Picture a protein surface that asks for two things at once. One stretch is greasy: leucines, alanines, a proline, a tryptophan. Around it sit charged groups, arginine and lysine on one side, glutamates on another. A binder has to cover the grease without wasting the charges, and it has to do so with the loops of an antibody Fv, a VH and a VL.

The target is a YdhG-like domain-containing protein from Chitinophagaceae, and this is the chain we work with: MEYKVSSYIESLPEVESALAAELRSLICTAMPQVQEKFSFKIPFYHYHGMFCYINYLRKTGGIEVCFCRGKDLLLAYPQLQQNGRNMVAGISLFEMKDIQRKSVSEVLHAAAAWQVEAWQQKRSFLRNKHS

Here is the antibody we start from, both chains: VH: DVQLQESGPSLVKPSQTLSLTCSVTGDSITYYYWSWIRKFPGNRLEYMGYVDSNGDTYYNPSLKSRISITRDTSKNQYYLDLNSVTTEDTATYYCANQYKGYWGQGTLVTVSA VL: DIVLTQSPATLSVTPGNSVSLSCRASQSVILILHWYQQKSHESPRLLIKYADIRESGIPSRFSGSGSGTDFTLSINSVETEDFGMYFCQQSFSAPVTFGGGTKLEIK

In silico complex, binder last:
């Protein structure tokens, strides 16, 4: 585990620290091969490229888990919100019950599956350009 | 407990507009997205469209020129208007939030002269 | 549009036996595929969401599997209450589409 991520999580208010710690555990458990980084002063996760990150919502409180390809999942998961972002969509969490109530584990599983397929499609497309 | 209830006419004449209301209780229509789905004779299901949490709509391209889905958040209701109907629009119409497994009981609308 | 092809169209089975229902997508829906049961004069009932997640209250004899383009609904030890129509549905790519259904009937 990245020590900068642990330090960041411990620096958050009590509820947000618990939310971020649980999200970290869910992400790392769902994808044992995920690469955890501390980028842009936040926990950032790589899985076949940039995958997701954990962001503290300073104005409202709460934690947002943001998916870098989240736009592609909006039809399936109405809890995802773009909030003006192009490809990124996230789930806002304000209490621990929100993780189950907003189906975060299900979204995480689908996002991981899409990440692999999108990566494979990109590789296949590039290979075919040289025919 | 979340409940969805369709209401509207059971008989509509060709060329008229089919108008249905979905009344939702137990949850707010400002969350998730809320759909209209129809089942034709012979058990074929067609997804007609939805209204999302922002009030934006998606319509099945096969219906795009004829369909309108609107909502009234103060009444917690959303609506289907299907213009210029023909006998081929005879179906059971459902309002639904299929992501959460919420479905109305369905209403049969017959289009006949 | 993503076409979902269900097979067989009709499946006759003796209660107590196990069955598998197929849904094949014309292009990948990754795992965003759902299974519904509909009995006569009832609204559809969600059984399995996202390929393999059983909805709350659904008996454990129902299970889902598959990803990409090939999906299966399995019913272990069919009971008399299980007869009816079964539909798959994808919500990965617009428009949302349904399969044509499989009728499960008593042999």
């Amino acid at each position: 585990m990245e020590y900068k991520v642990s330090s960041y999580i411990e620096s958050l208010p009590e509820v947000e620290s618990a939310l971020a710690a649980e999200l970290r555990s869910l992400i790392c458990t769902a994808m044992p091969q995920v690469q955890e980084k501390f980028s842009f002063k936040i926990p950032f996760y790589h899985y076949h490229g940039m995958f997701c990150y954990i962001n503290y919502l300073r104005k409202t409180g709460g934690i947002e888990v943001c998916f870098c390809r989240g736009k592609d999942l909006l039809l399936a998961y109405p809890q995802l919100q773009q909030n003006g972002r192009n490809m990124v969509a996230g789930i806002s969490l304000f209490e621990m019950k929100d993780i189950q109530r907003k189906s975060v584990s299900e979204v995480l599983h689908a996002a991981a599956a899409w990440q692999v397929e999108a990566w494979q499609q990109k590789r296949s497309f590039l290979r075919n350009k040289h025919s | 407990d979340v409940q969805l209830q369709e209401s509207g006419p059971s008989l509509v004449k060709p060329s008229q507009t089919l108008s249905l209301t979905c009344s939702v209780t137990g949850d707010s229509i400002t969350y998730y997205y809320w759909s209209w789905i129809r089942k034709f004779p012979g058990n074929r299901l067609e997804y007609m469209g939805y209204v999302d949490s922002n009030g934006d709509t998606y319509y099945n391209p096969s219906l795009k020129s004829r369909i309108s889905i609107t909502r009234d958040t103060s009444k917690n209701q959303y609506y289907l208007d299907l213009n210029s109907v023909t006998t081929e629009d005879t179906a059971t119409y459902y309002c639904a939030n299929q992501y959460k497994g919420y479905w109305g009981q369905g209403t049969l609308v017959t289009v006949s002269a | 549009d993503i076409v979902l092809t269900q097979s067989p169209a009709t499946l006759s089975v003796t209660p107590g036996n196990s069955v598998s229902l197929s849904c094949r997508a014309s292009q990948s829906v990754i795992l965003i595929l759902h299974w519904y049961q509909q009995k006569s004069h009832e609204s559809p009932r969600l059984l399995i969401k996202y390929a393999d997640i059983r909805e709350s209250g659904i008996p454990s004899r129902f299970s889902g599997s598959g990803s990409g383009t090939d999906f299966t609904l399995s019913i272990n030890s069919v009971e008399t209450e299980d007869f009816g129509m079964y539909f798959c549905q994808q919500s990965f790519s617009a428009p949302v589409t349904f399969g044509g259904g499989t009728k499960l009937e008593i042999k």

Nobody has measured binding here: every structure and every verdict you hear is computed, a prediction and not an affinity. Each design is compared with the baseline, meaning the best design so far. Try to guess each outcome before I give it.

The first design carries three edits: glycine in place of VH Asp56 in CDR-H2, valine in place of VL Ile30 in CDR-L1, and glutamate in place of VL Ile53 in CDR-L2. Asp56 has no steady contact. Ile30 packs against target Trp114 and Glu117, and Ile53 lies against target Glu106. The calculation disfavors the design, so the starting antibody remains the baseline. The model settles on no reliable placement, so there are no new contacts to read. One plausible problem is Glu53, which would bring a negative charge towards Glu106.

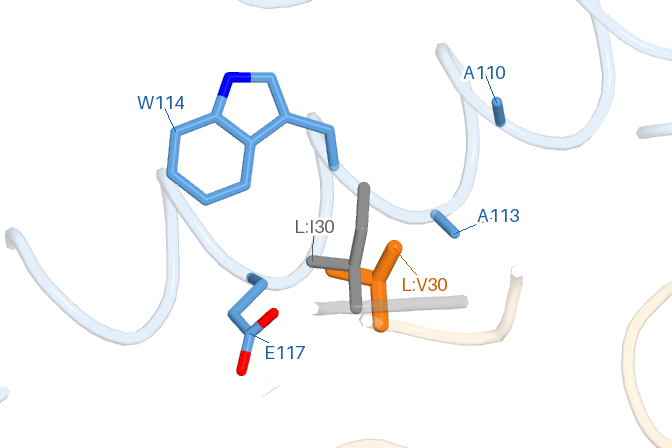
Valine (orange) in place of VL Ile30 (gray), near target Ala110, Ala113, Trp114 and Glu117 (blue). The close-ups each come from a single predicted structure, whose polar contacts are dashed; only those that persist from model to model count as bonds in the text.

Next, valine in place of VL Ile30 returns, now paired with isoleucine in place of VH Gln98 in CDR-H3. Gln98 touches nothing steadily on the target. This design outperforms the baseline in silico by a wide margin and becomes the new baseline. Val30 packs on Ala113 and Trp114, while VL Ile32 gains packing on Tyr77 and VL Ser91 on Leu75. Ile98 still makes no steady contact, so any help from it would be indirect. The smaller Val30 still offers the nonpolar surface this patch suits, but the two edits share the credit.

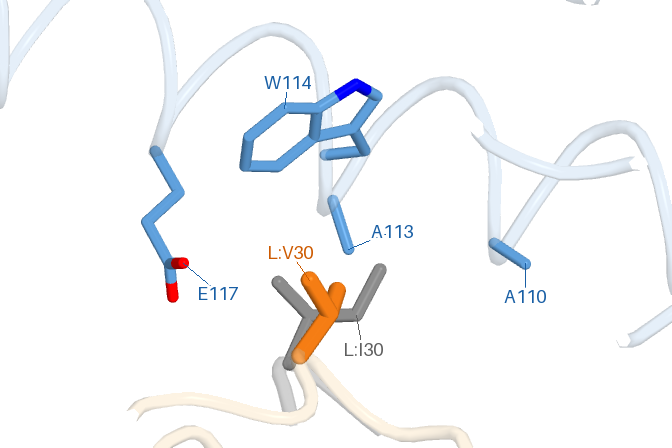
Valine in place of VL Ile30, beside target Ala110, Ala113, Trp114 and Glu117.

Now three tyrosines change: phenylalanine in place of VH Tyr33 in CDR-H1, isoleucine in place of VH Tyr99 in CDR-H3, and aspartate in place of VL Tyr50 in CDR-L2. Tyr33 packs on Leu75 and Pro78 and hydrogen-bonds to the backbone of Leu75. Tyr99 packs on Pro78 and bonds to Gln79. VL Tyr50 packs on Tyr77 and bonds to the backbone of Ala76. The design underperforms badly in silico, and the baseline stands. Phe33 and Ile99 keep packing on Pro78 but lose their hydrogen bonds. Asp50 bonds to Tyr77, yet sits close to Glu106, where like charges should repel. The three effects can't be separated.

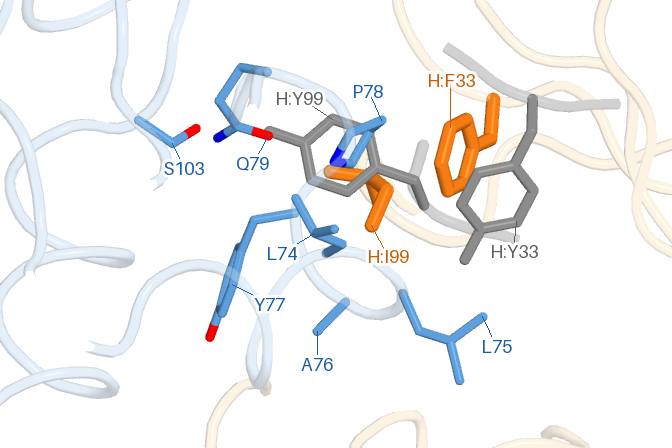
Isoleucine in place of VH Tyr99 and phenylalanine in place of VH Tyr33, near target Leu75, Pro78 and Gln79.

Aspartate in place of VH Tyr33 comes next, with tyrosine in place of VL Leu31 in CDR-L1. Tyr33 has the contacts just described; Leu31 packs on Ala110. The calculation strongly disfavors this pair, and the baseline doesn't move. No dependable pose emerges. A charged Asp33 is probably a poor match for the nonpolar Leu75 and Pro78, though Tyr31 may contribute too.

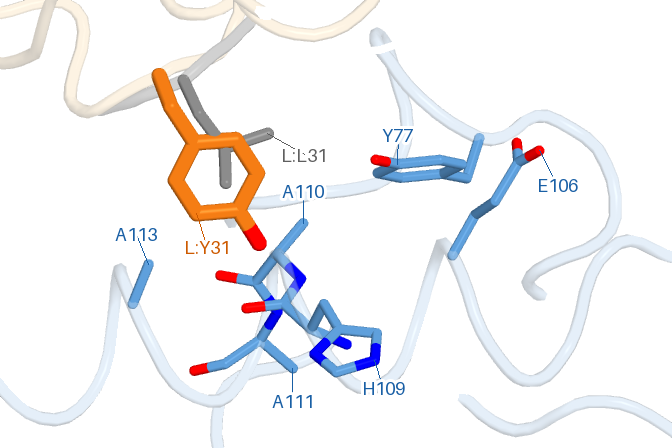
Tyrosine in place of VL Leu31, laid onto the earlier design's pose near target Ala110 and Ala113.

What about positive charge? This design has lysine in place of VH Tyr33, leucine in place of VH Tyr99, and lysine in place of VL Phe92 in CDR-L3, where the phenylalanine packs on Trp114. It, too, is strongly disfavored by the calculation, and we keep the baseline. Again the model finds no trustworthy placement. Two lysines replacing aromatic rings on a greasy surface is the likeliest trouble, but that is inference.

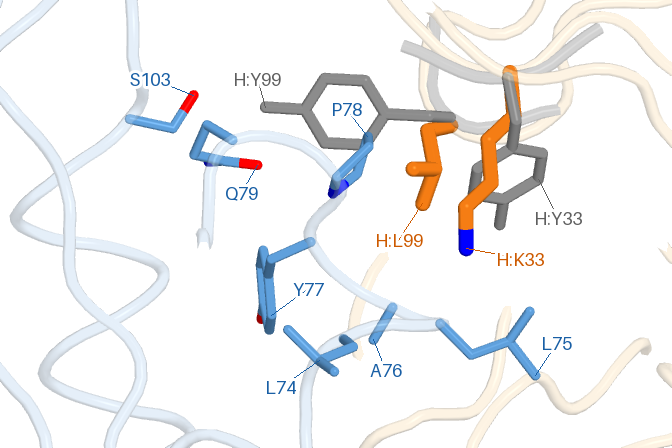
Leucine in place of VH Tyr99 and lysine in place of VH Tyr33, laid onto the earlier pose near target Leu75, Pro78 and Gln79.

Stay with VH: valine in place of Tyr33, asparagine in place of Asp52 in CDR-H2, and asparagine in place of Lys100 in CDR-H3. Asp52 and Lys100 have no steady contacts; Tyr33 has its packing and its bond to Leu75. The design is favored by the calculation, and all three edits enter the baseline. The binder shifts on the target. Val33 packs on Pro78 and Gln79, Asn52 packs on Pro78 and bonds to its backbone, and Asn100 only grazes Gln100, Arg101 and Ser103. VH Tyr31 and Tyr32 now pack on Arg101, and VH Asp27 forms a salt bridge with it. That pairing of opposite charges may be part of the gain, which belongs to the three edits together.

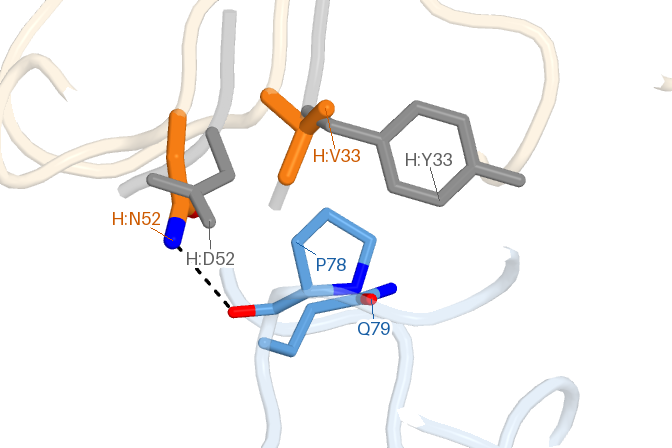
Valine in place of VH Tyr33 and asparagine in place of VH Asp52, with the old binder laid onto the new pose at target Pro78 and Gln79.

Does the new pose want the tyrosine back? Here tyrosine stands in place of VH Val33, and phenylalanine in place of VL Ala94 in CDR-L3, which packs on Leu75 and Ala76. In silico the design falls far short of the baseline, which is unchanged. Tyr33 packs on Pro78 but no longer on Gln79; Phe94 holds the same two neighbors as Ala94. VH Asn100 gains a bond to Ser103, while VL Ser91 loses its side-chain bond to Tyr77. The added bulk may fit poorly, but the contacts don't say at which position.

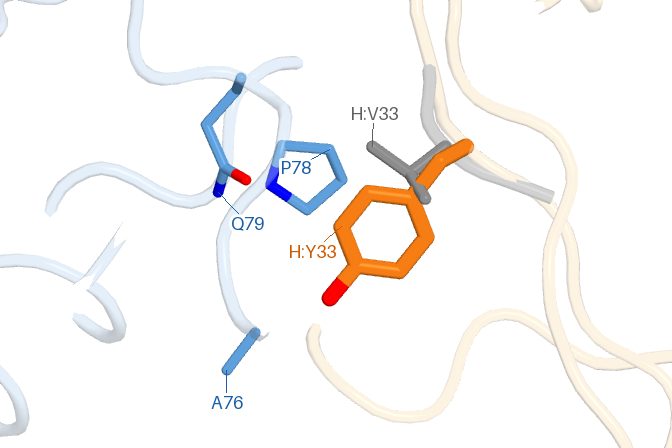
Tyrosine in place of VH Val33, near target Ala76, Pro78 and Gln79.

Two hydroxyls go next: phenylalanine in place of VH Tyr58 in CDR-H2, which packs on Leu75, and phenylalanine in place of VH Tyr102 in CDR-H3, which bonds to Gln100. The calculation sees almost no difference, so the baseline carries on. Phe58 touches Leu75 only lightly, and Phe102 has no steady contact. Together, these losses seem to cost little.

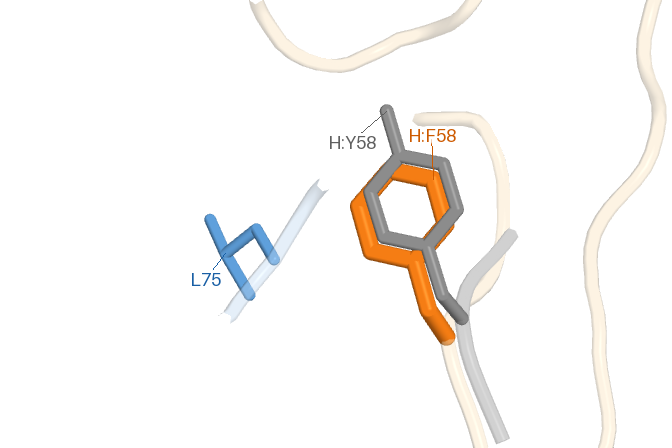
Phenylalanine in place of VH Tyr58, beside target Leu75.

Then tryptophan twice: in place of VH Asp27 in CDR-H1, which holds the salt bridge to Arg101, and in place of VL Phe92, which packs on Ala113, Trp114 and Glu117 while its backbone bonds to Trp114. This design underperforms by a large margin in silico, and the baseline holds. The pose moves. Trp27 finds no steady contact, and Trp92 packs on Asp72, Leu73 and Trp114. Losing the charge opposite Arg101 is a likely cost, but the larger ring at 92 may matter as well.

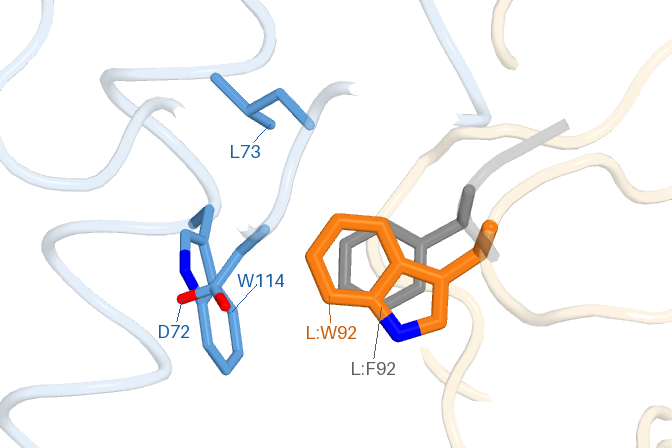
Tryptophan in place of VL Phe92, with the old binder laid onto the new pose near target Asp72, Leu73 and Trp114.

In VL, asparagine now takes the place of Leu31 in CDR-L1, and alanine the place of Val96 in CDR-L3. In the present pose neither old residue has a steady contact. The design outperforms the baseline in silico, and both edits are carried forward. Asn31 merely brushes Ala113, and Ala96 touches nothing steadily. The contacts don't explain the gain.

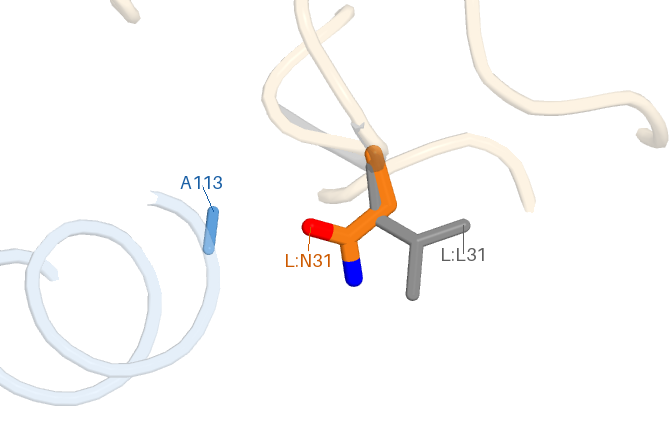
Asparagine in place of VL Leu31, near target Ala113.

Back to CDR-H2, with asparagine in place of VH Ser53, which bonds to Lys102, and methionine in place of VH Asn54, which grazes Gln81. The verdict is about level, and the baseline stays. Asn53 lightly touches Pro78, Gln79, Gln81 and Lys102, and Met54 packs on Gln81. Perhaps the added packing offsets the lost bond.

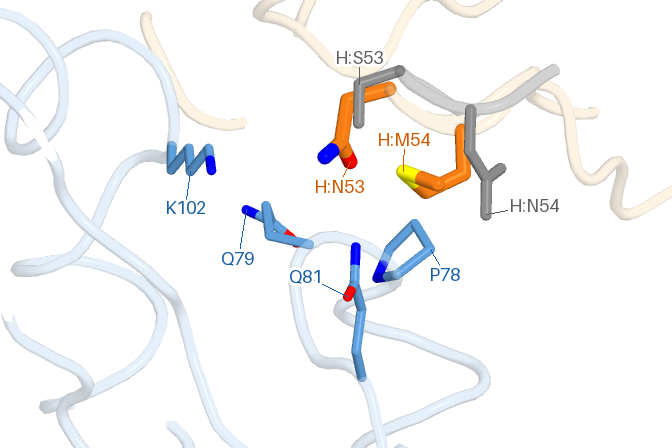
Asparagine in place of VH Ser53 and methionine in place of VH Asn54, near target Gln81 and Lys102.

Now acid in CDR-L1: glutamate in place of VL Ser28, which lightly touches Glu117, and aspartate in place of VL Asn31, which brushes Ala113. The calculation disfavors the pair, and the baseline remains. Glu28 packs against Glu117, like charge on like charge, while Asp31 still only brushes Ala113. VL Lys49 also loses its salt bridge with Glu106. Repulsion at Glu117 is a reasonable suspect.

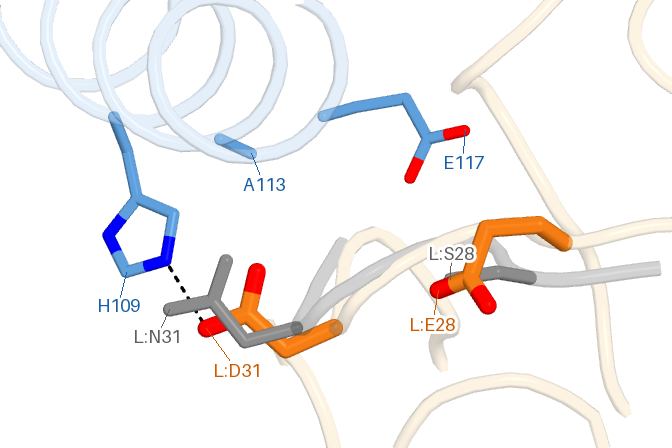
Glutamate in place of VL Ser28 and aspartate in place of VL Asn31, near target Ala113 and Glu117.

Leucine in place of VH Asn54 is paired with alanine in place of VL Ser91 in CDR-L3. Asn54 grazes Gln81; Ser91 bonds to Tyr77 through both backbone and side chain. In silico this design neither gains nor loses appreciably, and the baseline is kept. Leu54 packs on Gln81, and Ala91 keeps the backbone bond. That surviving bond may be why the missing hydroxyl matters little.

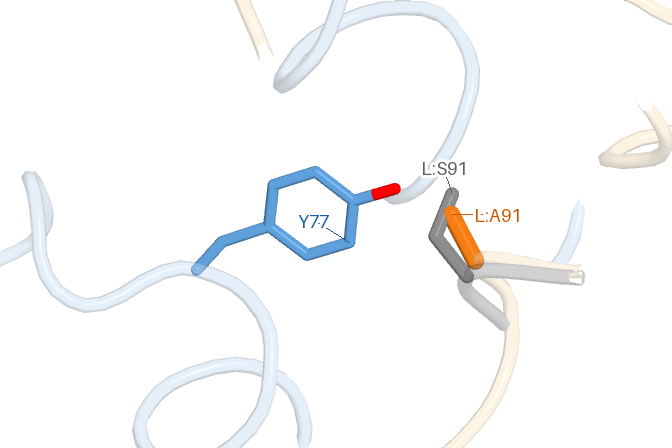
Alanine in place of VL Ser91, beside target Tyr77.

Phenylalanine in place of VH Asn52 joins leucine in place of VH Tyr99. Asn52 packs on Pro78 and bonds to its backbone; Tyr99 now packs on Tyr77 and Ser103 and bonds to the backbone of Ala76. The calculation strongly disfavors the design, leaving the baseline as it was. Phe52 packs on Pro78 and Gln79, and Leu99 on Tyr77 and Ser103, so packing survives while both hydrogen bonds vanish. Their loss is a likely shared cause.

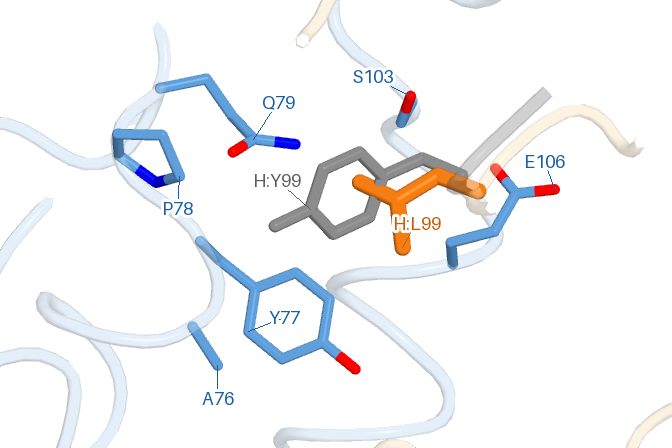
Leucine in place of VH Tyr99, near target Ala76, Tyr77 and Ser103.

Three more aromatics change: glutamate in place of VH Tyr50 in CDR-H2, aspartate in place of VH Tyr99, and isoleucine in place of VL Phe92. Tyr50 packs on Pro78 and bonds to the backbone of Leu75; Tyr99 and Phe92 have the contacts already described. Far below the baseline in silico, this design is set aside. The pose shifts, and Glu50 and Ile92 lose steady contact. Asp99 bonds to Ser103 but crowds Glu106, where repulsion is expected. No single edit can be blamed.

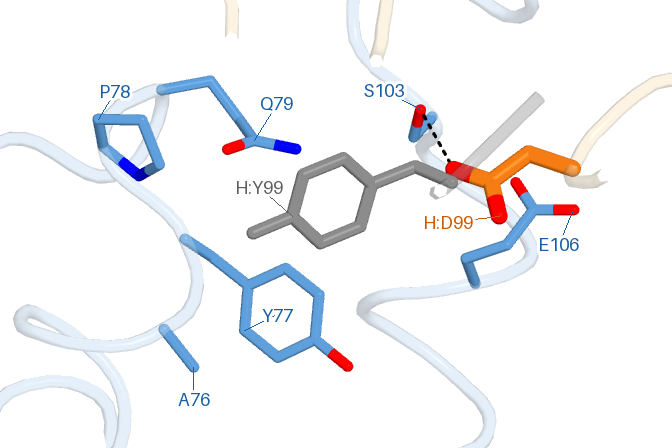
Aspartate in place of VH Tyr99, near target Ser103 and Glu106.

Tyrosine in place of VH Asp27 comes with aspartate in place of VH Tyr102. Asp27 pairs with Arg101, and Tyr102 bonds to Gln100. The design is strongly disfavored by the calculation, and the baseline survives. No placement is reliable enough to interpret. Losing the negative charge opposite Arg101 fits the result, but Asp102 could also be responsible.

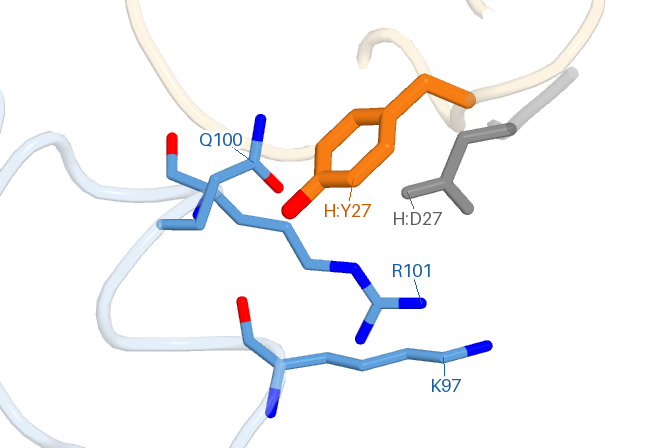
Tyrosine in place of VH Asp27, laid onto the earlier design's pose near target Gln100 and Arg101.

So the best design is the baseline we now hold. It differs from the start by Val33, Asn52, Ile98 and Asn100 in VH, and by Val30, Asn31 and Ala96 in VL. The calculation favors it strongly over the starting antibody: VH: DVQLQESGPSLVKPSQTLSLTCSVTGDSITYYVWSWIRKFPGNRLEYMGYVNSNGDTYYNPSLKSRISITRDTSKNQYYLDLNSVTTEDTATYYCANIYNGYWGQGTLVTVSA VL: DIVLTQSPATLSVTPGNSVSLSCRASQSVVNILHWYQQKSHESPRLLIKYADIRESGIPSRFSGSGSGTDFTLSINSVETEDFGMYFCQQSFSAPATFGGGTKLEIK

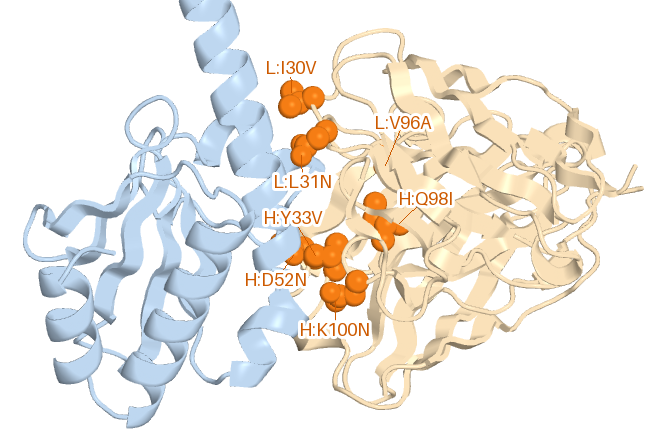
The whole complex, target pale blue and binder pale orange, with the side chains that differ from the start as orange spheres.

What does this target want from a binder, as far as the predictions go? At the center, around Leu75 to Pro78, they favor aromatic side chains that can also hydrogen-bond. VH Tyr99 is the clearest case: isoleucine, leucine and aspartate all appear in strongly disfavored designs, though never alone. VH Tyr50 and Asn52 also pair packing with a bond to the target's backbone. At VH 33, a small nonpolar valine suits the current pose; aspartate and lysine fare badly, always in company.

Near Trp114, keep VL Phe92. Lysine, tryptophan and isoleucine all sit in strongly disfavored combinations. VL position 30 wants a modest nonpolar side chain, such as valine.

At the edges, match the charges. VH Asp27 faces Arg101, and both designs that replace it do far worse, again with partners. VL Lys49 faces Glu106. Avoid adding acids near Glu106 or Glu117: such designs are disfavored each time, even if other edits share the blame.

Elsewhere there is room. VH 53, 54 and 58 and VL 91 accept the changes tried with little predicted effect, and VH 102 accepts phenylalanine, though a design with aspartate there fails badly. And some gains, like the one with VL Asn31 and Ala96, come without a contact to explain them.